# Mutating an antibody Fv against the atnA carrier domain

The target is the carrier domain of the nonribosomal peptide synthetase atnA from Emericella nidulans.

Target sequence: EPVTETEKAVASLWSQVLKIPYESFGLNDNFFRLGGDSISAMKLSAAARSTGMSLTVAKIFGHPTLEAMSQIAVELS

Starting Fv, numbered sequentially along each chain: VH: DVQLQESGPGLVKPSQSLSLTCTVTGYSITSLGLKNWIRQFPGNKLEWMGYIGFQGSISYNPSLKSRISITRDTSKNQFFLQLNSVTTEDTATYYCAILPAPFSYWGQGTLVTVSA VL: DIVLTQSPTIMSVSPGEKVTLTCSASSSVNTYYLYWYQQKPGSSPKVWIYSTSNLASGVPARFSGSGSGTSYSLTISSMEAEDAASYFCLQEDQKPFTFGGGTKLELK

Predicted starting complex, target first:
Amino acid sequence: EPVTETEKAVASLWSQVLKIPYESFGLNDNFFRLGGDSISAMKLSAAARSTGMSLTVAKIFGHPTLEAMSQIAVELS
Amino acid sequence: DVQLQESGPGLVKPSQSLSLTCTVTGYSITSLGLKNWIRQFPGNKLEWMGYIGFQGSISYNPSLKSRISITRDTSKNQFFLQLNSVTTEDTATYYCAILPAPFSYWGQGTLVTVSA
Amino acid sequence: DIVLTQSPTIMSVSPGEKVTLTCSASSSVNTYYLYWYQQKPGSSPKVWIYSTSNLASGVPARFSGSGSGTSYSLTISSMEAEDAASYFCLQEDQKPFTFGGGTKLELK
């Protein structure tokens, strides 16, 4: 379950982009196993940037679990 | 139920500072989203003034950069606008807004008139 | 700054007619960061279409959005009385974020 503010932020973006309930997944879940694909990864990257977070498509593919993705997501400068 | 409410003086004299508070309920200002100030002039033109991010990073419209300050108080779940050295051309309805998400949240707006 | 131009400033349309509102950008805008807002008198703007073509929650299916690059549009397939409002485009691709000047859509 998300604990840090960054984990909660990334989880809410996953819920939005994948159209799944926020409470239906946790830190060990994989974006692509929950129905993500390259198109939704681009949407996730765009949604993150729009809300003030840097999360590139390359980073999404390289860090597909909620926990790992949250560790590399940073506030957009 | 997310609500944003602008508060502050509705009348400000030229050369003084305009100060507004956005009080947010039902949503934490440390959560994702850009906490923006946007103003709408007579004649309906909208201008983005700036934002404070979910971890406190700042971005200002360059047209206002020498006069604007946006800050926050996370313990009160509030963020603030200060605009210095106002003129009558700063007369507008001021909105606070949390943007963008699949939902945008806007306050109802507060008219600030700059008049001697 | 990216300038968004919306013309005409006022458009009068009869019930049932198709409406197309345009937003022209001075330079290319990434489609993910182009938005449309609806505003009725006395109310704050509401997001209507996000990321060029996605309808916000509660927006009737008669609305659609399209575009790319410098040319974007909002279409209403059949004008209804409740669609009378001002519509603004917004770009968040490059800072400063900028709004179009708006089109006031009136029922004829």
């Amino acid at each position: 379950e998300p604990v840090t503010e960054t984990e909660k932020a990334v989880a809410s973006l996953w819920s939005q982009v994948l159209k799944i309930p926020y409470e239906s997944f946790g830190l060990n879940d994989n974006f692509f196993r929950l129905g993500g694909d390259s198109i939704s990864a681009m949407k996730l990257s765009a949604a993150a940037r729009s809300t003030g977070m840097s999360l590139t498509v390359a980073k999404i593919f390289g860090h597909p679990t909620l926990e790992a993705m949250s560790q590399i997501a940073v506030e957009l400068s | 139920d997310v609500q944003l409410q602008e508060s502050g003086p509705g009348l400000v004299k030229p050369s003084q500072s305009l100060s507004l508070t956005c009080t947010v309920t039902g949503y934490s200002i440390t959560s994702l989203g850009l906490k923006n100030w946007i103003r709408q002039f007579p004649g309906n033109k909208l201008e983005w003034m700036g934002y404070i991010g979910f971890q406190g990073s700042i971005s200002y419209n360059p047209s206002l950069k020498s006069r604007i300050s946006i800050t926050r108080d996370t313990s009160k779940n509030q963020f603030f606008l200060q605009l210095n050295s106002v003129t009558t051309e700063d007369t507008a309805t001021y909105y606070c807004a949390i943007l963008p998400a699949p939902f945008s949240y806007w306050g109802q707006g507060t008219l600030v008139t700059v008049s001697a | 700054d990216i300038v968004l131009t919306q013309s005409p400033t006022i458009m009068s349309v009869s019930p049932g007619e198709k409406v197309t509102l345009t937003c022209s950008a001075s330079s290319s805008v990434n489609t993910y960061y182009l938005y449309w807002y609806q505003q009725k008198p006395g109310s704050s703007p509401k997001v209507w279409i996000y990321s060029t073509s996605n309808l916000a929650s509660g927006v009737p299916a008669r609305f659609s959005g399209s575009g790319s690059g410098t040319s974007y549009s909002l279409t209403i397939s059949s004008m209804e009385a409740e669609d009378a409002a001002s519509y603004f485009c917004l770009q968040e691709d490059q800072k400063p974020f900028t709004f179009g000047g708006g089109t006031k859509l009136e029922l004829k």

All structures and binding outcomes here are computed predictions, not measurements.

## Design 1: light Y32D

Predicted affinity falls with light Y32D, so the starting Fv remains the template. In CDR-L1, the tyrosine lies against target K43 and A46, whereas aspartate reaches only A46. A negative charge near a lysine looks attractive, but no salt bridge appears, and the ring's broad surface is probably worth more.

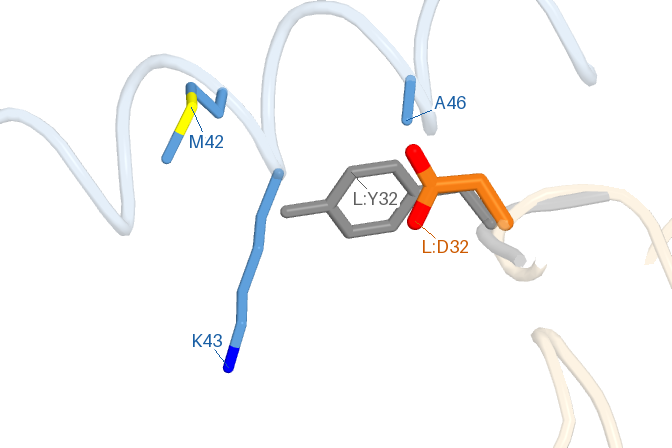
Light Y32D is shown near target M42, K43 and A46, with the old side chain gray, the new one orange and target residues blue. These views use one predicted model apiece and draw its polar contacts as dashes; the discussion ignores those that don't recur across predictions.

## Design 2: heavy Q55K

Heavy Q55K is predicted to impair binding. Like glutamine, lysine at this CDR-H2 position rests against target E75 and hydrogen-bonds to it through the backbone. Its positive charge yields no salt bridge, and the unchanged contacts do not explain the loss.

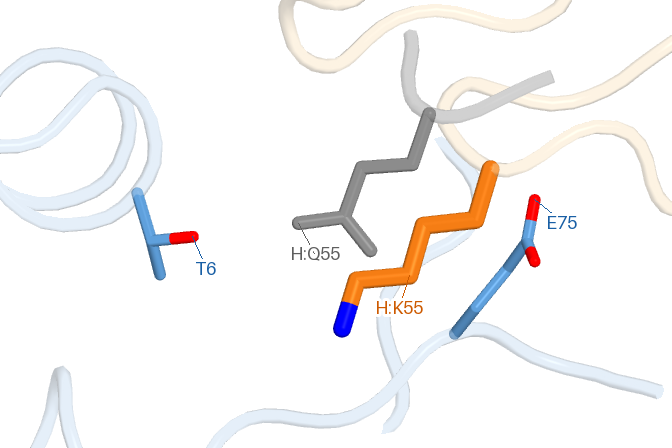
Heavy Q55K is shown with target T6 and E75.

## Design 3: heavy L32F + A101Y

Heavy L32F + A101Y is expected to hurt badly. In the template, heavy L32 of CDR-H1 nestles among target A9, L13, T51 and M53, while heavy A101 of CDR-H3 only grazes T51. With both enlarged, the Fv cannot be placed reliably, so neither mutation can be singled out.

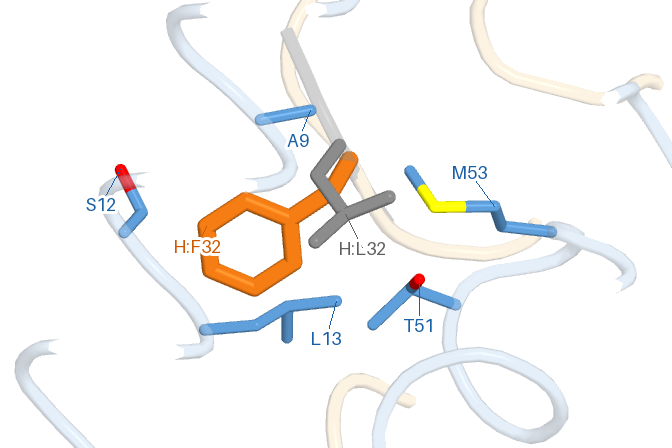
Heavy L32F is shown with target A9, S12, L13, T51 and M53.

## Design 4: heavy S31A + G33T + S57D

With heavy S31A + G33T + S57D, predicted affinity falls sharply, and the binding mode becomes uncertain. Heavy S31 only skims target E5, but heavy G33 forms a backbone-to-backbone hydrogen bond with target T51, and heavy S57 hydrogen-bonds to target E75. Threonine may crowd the close backbone approach, and aspartate may repel the glutamate.

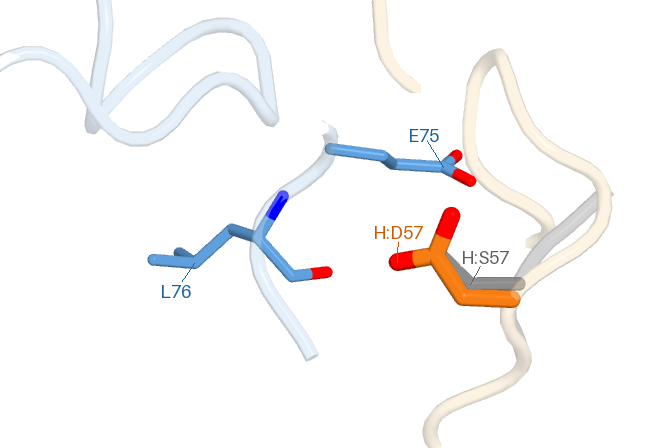
Heavy S57D, overlaid on the template's pose, is shown with target E75 and L76.

## Design 5: heavy L32F + F103Y

Heavy L32F + F103Y is predicted to bind much worse, with no dependable placement on the target. Heavy F103 of CDR-H3 has no consistent target contact to lose. Suspicion falls on the larger ring at heavy 32, although the added hydroxyl at 103 could disturb the Fv itself.

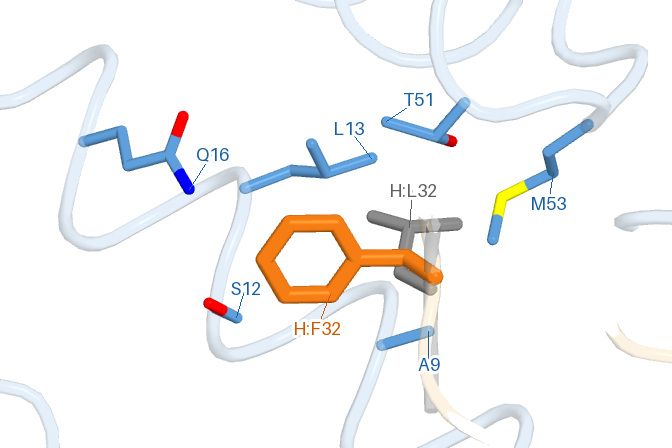
Heavy L32F is shown beside target A9, S12, L13, Q16, T51 and M53.

## Design 6: heavy L32F + light E92S

Combining heavy L32F + light E92S is predicted to impair binding severely, and the pose is again unresolved. Light E92 of CDR-L3 hydrogen-bonds to target R49 through its backbone, something serine could also do. The recurring heavy L32F looks the likelier cause in this template.

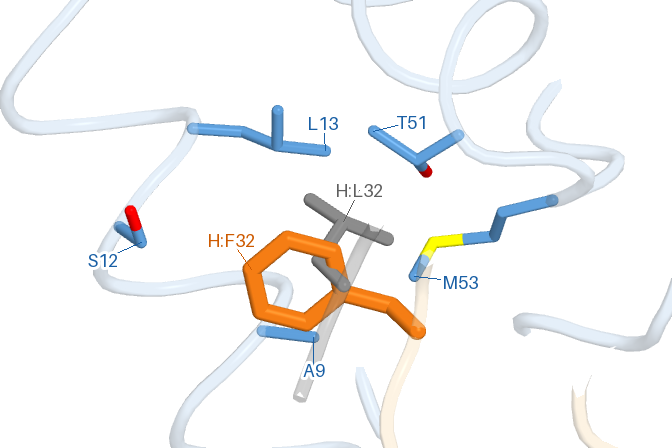
Target A9, S12, L13, T51 and M53 are drawn around heavy L32F.

## Design 7: heavy A101Y + light E92S

Predicted affinity rises with heavy A101Y + light E92S, and this design becomes the template. Where alanine hardly reached the target, heavy Y101 lies against the helix at A47 and S50. Light S92 loses the backbone bond and only brushes target R49 and S50, while light Y32 gains target M42.

The tyrosine's added surface is a plausible source of the gain, but neither mutation is tested alone. Both fared poorly alongside heavy L32F, which strengthens the case against it in designs 3 and 6.

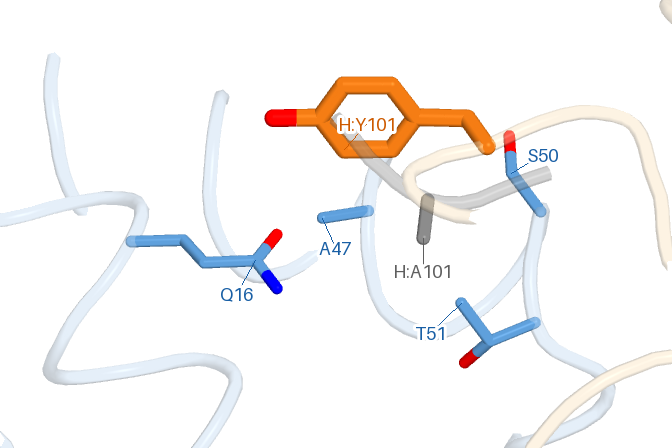
Heavy A101Y is shown with target Q16, A47, S50 and T51.

## Design 8: heavy G33H + F54H + light S92G

Heavy G33H + F54H + light S92G is expected to hurt greatly, leaving no trustworthy pose. One histidine adds bulk at the backbone bond to target T51. The other puts a more polar ring where heavy F54 of CDR-H2 meets target G52 and E75, while glycine may loosen CDR-L3. Their effects cannot be separated.

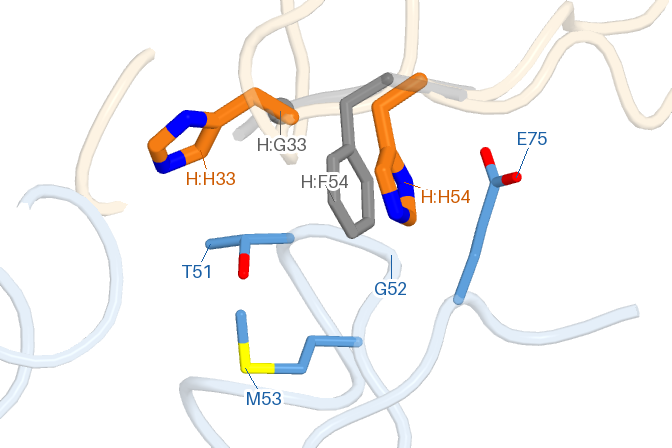
Heavy F54H and G33H, overlaid on the template's pose, are shown with target T51, G52, M53 and E75.

## Design 9: heavy Q55K + S57I + light Y32V

The Fv with heavy Q55K + S57I + light Y32V is predicted to bind worse. Heavy K55 again keeps glutamine's contacts. Heavy I57 retains the backbone bond to target E75 and reaches S77, but lacks serine's other hydrogen bonds to E75 and the L76 backbone. Light V32 holds only target A46, giving up M42 and K43. Designs 1 and 2 suggest that light 32 and heavy 55 could account for the decline.

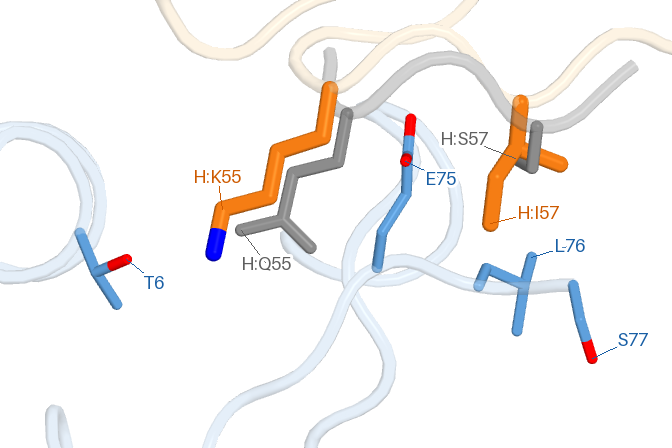
Heavy S57I and Q55K are shown with target T6, E75, L76 and S77.

## Design 10: heavy L99R + P102M + light Y32D

Heavy L99R + P102M + light Y32D leaves predicted affinity about level, and the template stays. In CDR-H3, R99 remains as marginal as leucine, while M102 turns a glancing contact with target Q16 into packing and a backbone hydrogen bond. Light D32 loses target M42 and K43.

Elsewhere, heavy T30 and Q55 gain hydrogen bonds to target E5 and T6, respectively. Light Y35 loses its bond to target S50, and heavy L32 and F54 leave target M53 and G52. The gains and losses may cancel.

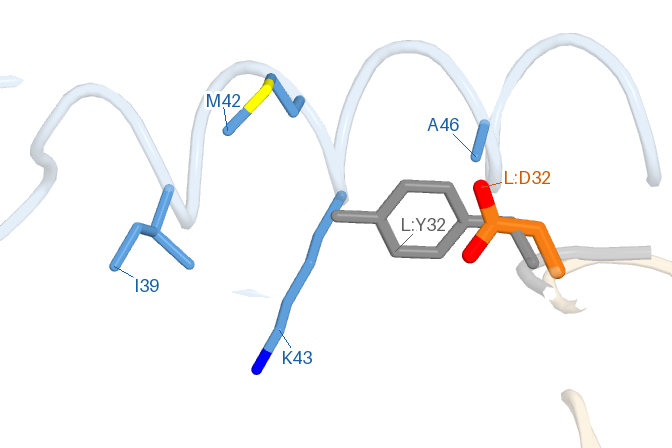
Light Y32D is shown with target I39, M42, K43 and A46.

## Design 11: heavy G33N + L34N

Predicted affinity falls steeply with heavy G33N + L34N, and no clear binding mode emerges. Heavy L34 normally covers target T51 and G52, beside the glycine's backbone bond. The asparagines may both crowd that bond and swap a nonpolar contact for amides that are costly to bury.

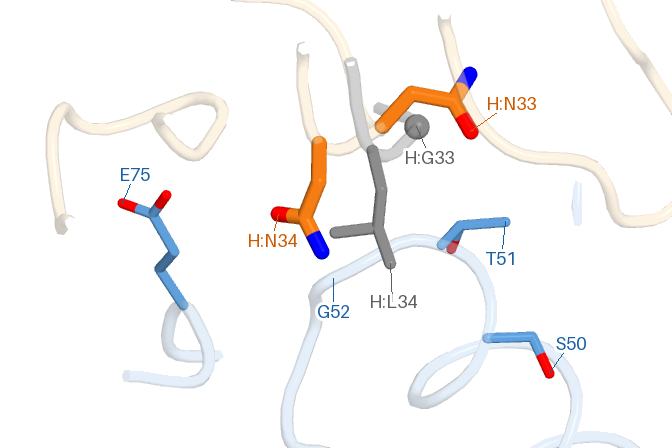
Heavy L34N and G33N are shown with target S50, T51, G52 and E75.

## Design 12: heavy L32F

On its own, heavy L32F is predicted to impair binding. The ring keeps target A9 and T51 and picks up S12, but loses the hydrophobic L13 and M53. Heavy F54 also leaves target G52, although light S92 gains a backbone bond to R49. With these neighbors, phenylalanine seems unable to settle where leucine does.

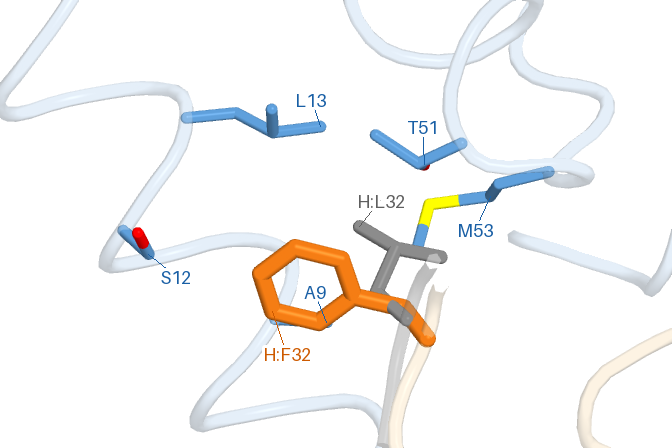
Heavy L32F appears with target A9, S12, L13, T51 and M53.

## Design 13: heavy G33R + G56L + light Y33K

Heavy G33R + G56L + light Y33K is predicted to bind far worse, and its position on the target is uncertain. Large side chains replace glycines whose backbones bond to target T51 and E75. Light Y33 of CDR-L1, which lies against target A46 and R49 and hydrogen-bonds to R49, becomes a lysine that could repel that arginine. Any of these might be responsible.

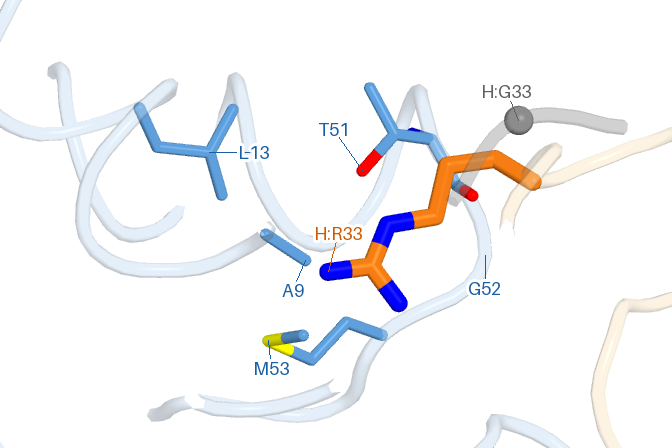
Heavy G33R, overlaid on the template's pose, is shown with target A9, L13, T51, G52 and M53.

## Design 14: heavy G53H + P100L

Heavy G53H + P100L is expected to hurt considerably, and gives no reliable complex. Heavy G53 of CDR-H2 sits at the fringe of target E75, and heavy P100 of CDR-H3 rests on target S50. Replacing glycine and proline can reshape loops, but there are no dependable new contacts to test that explanation.

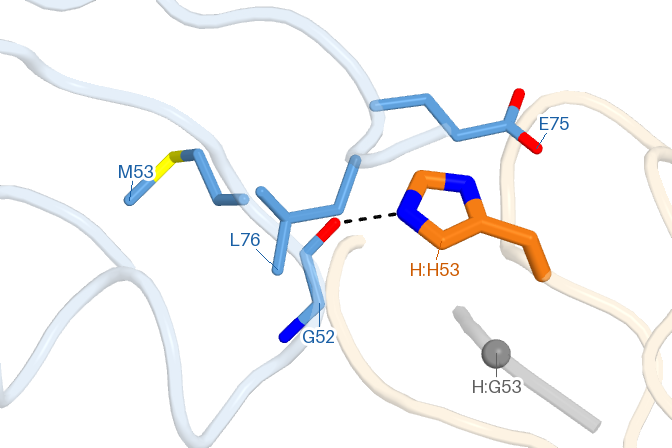
Heavy G53H is shown with target G52, M53, E75 and L76.

## Design 15: heavy S57A

Heavy S57A is predicted to improve binding and joins the template. Alanine keeps the packing and backbone bond with target E75, while shedding serine's other hydrogen bonds to E75 and the L76 backbone. The contacts alone do not explain the gain. Those bonds may scarcely repay the cost of stripping water from the hydroxyl.

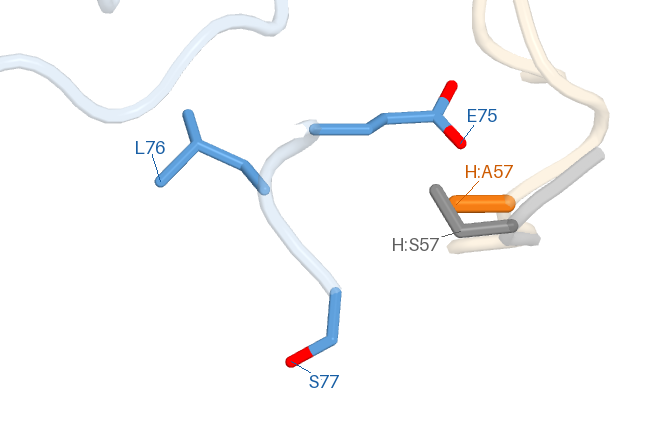
Heavy S57A is shown with target E75, L76 and S77.

## Design 16: heavy L32F + F54S + P100Y

With heavy L32F + F54S + P100Y, predicted affinity rises, and all three mutations enter the template. Heavy S54 gives up the ring's packing against target G52, M53 and E75, keeps the backbone bond to E75 and adds another hydrogen bond to it. Heavy F32 keeps target A9 and M53 but trades L13 and T51 for T6, G52 and V74.

Heavy Y100 covers target A9 and T51, whereas proline only skimmed S50. Heavy Y101 gains target L13 and a backbone bond to T51, and heavy S31 hydrogen-bonds to target E5. The mutations appear to cooperate: shrinking 54 may make room for F32, while the CDR-H3 tyrosines take over surface that leucine covered.

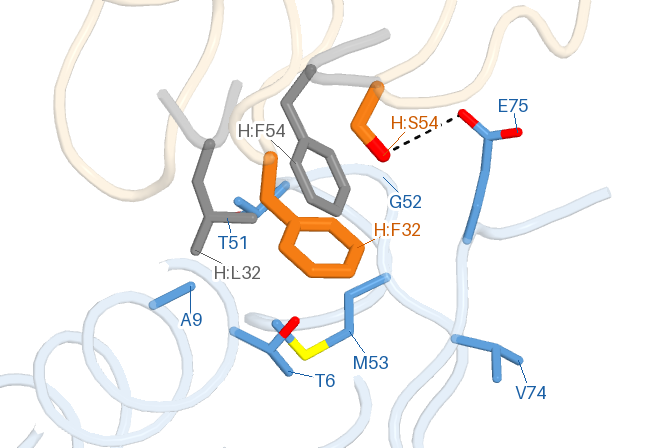
Heavy L32F and F54S are shown with target T6, A9, T51, G52, M53, V74 and E75.

## Design 17: heavy S54F

The reversion heavy S54F is predicted to bind worse. Phenylalanine keeps the backbone bond and leans on target E75, but serine's extra hydrogen bond disappears, and heavy F32 loses target G52 and V74. This isolates a benefit of S54 in this template and suggests that the two rings compete for space.

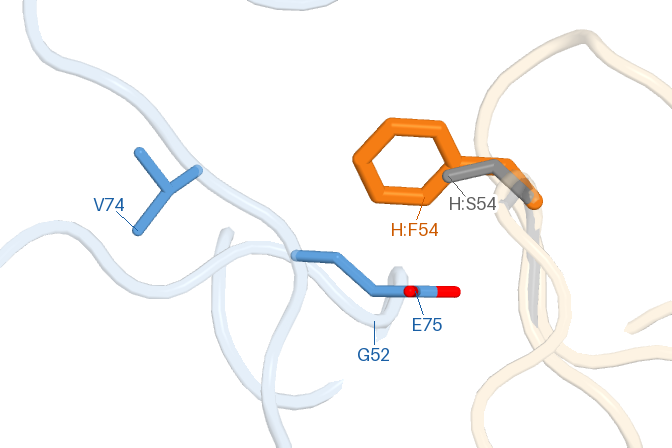
Heavy S54F is shown with target G52, V74 and E75.

## Design 18: heavy F32L + A57S + Y101G

Heavy F32L + A57S + Y101G is predicted to impair binding heavily, with no well-defined pose. It shrinks the side chain spanning target T6, A9, G52, M53 and V74, restores the hydroxyl near E75, and removes the ring against L13, A47 and S50. Losing so much aromatic surface probably matters, though the blame cannot be divided.

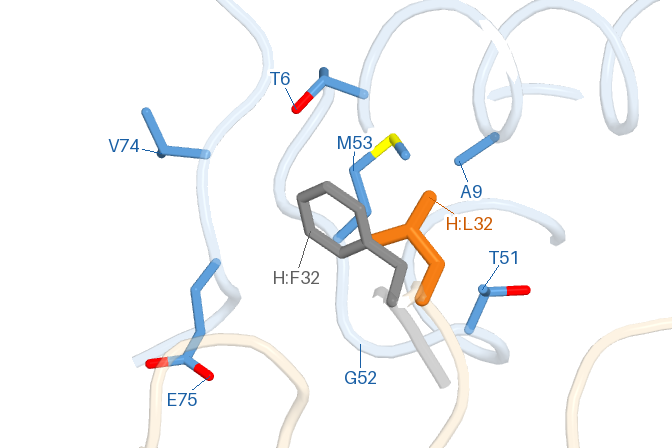
Heavy F32L, overlaid on the template's pose, is shown with target T6, A9, T51, G52, M53, V74 and E75.

## The final design

Design 16 is the best overall, carrying heavy L32F + F54S + S57A + P100Y + A101Y and light E92S. It is predicted to bind far better than the starting Fv, with a confidently modelled interface.

Final sequence: VH: DVQLQESGPGLVKPSQSLSLTCTVTGYSITSFGLKNWIRQFPGNKLEWMGYIGSQGAISYNPSLKSRISITRDTSKNQFFLQLNSVTTEDTATYYCAILYYPFSYWGQGTLVTVSA VL: DIVLTQSPTIMSVSPGEKVTLTCSASSSVNTYYLYWYQQKPGSSPKVWIYSTSNLASGVPARFSGSGSGTSYSLTISSMEAEDAASYFCLQSDQKPFTFGGGTKLELK

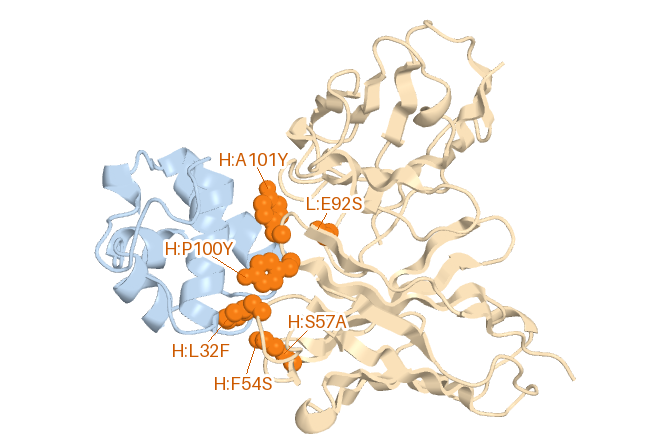
The final complex is shown with the target pale blue, the binder pale orange and side chains that differ from the start as orange spheres.

## What this target wants from a binder

The predictions favor aromatic side chains over the target's helical surface and adjoining loop. Heavy Y100 and Y101 cover target A9, L13, A47, S50 and T51, with heavy P102 against Q16. Heavy F32 reaches target M53 and V74, but is favored only in the company of heavy S54 and Y100.

Around target E75, they favor backbone hydrogen bonds from CDR-H2, with small residues at heavy 54 and 57 and glutamine at 55. In the light chain, Y32 and Y33 cover target M42, K43, A46 and R49, and Y35 hydrogen-bonds to S50. Light S92 and D93 hold target R49 through their backbones, with D93 adding a salt bridge.

The predictions argue against phenylalanine at both heavy 32 and 54, and against relying on opposite charges alone, as with light D32 or heavy K55. They also favor keeping heavy G33 for its backbone bond to target T51: every design replacing it is predicted to bind far worse, although each carries other mutations too.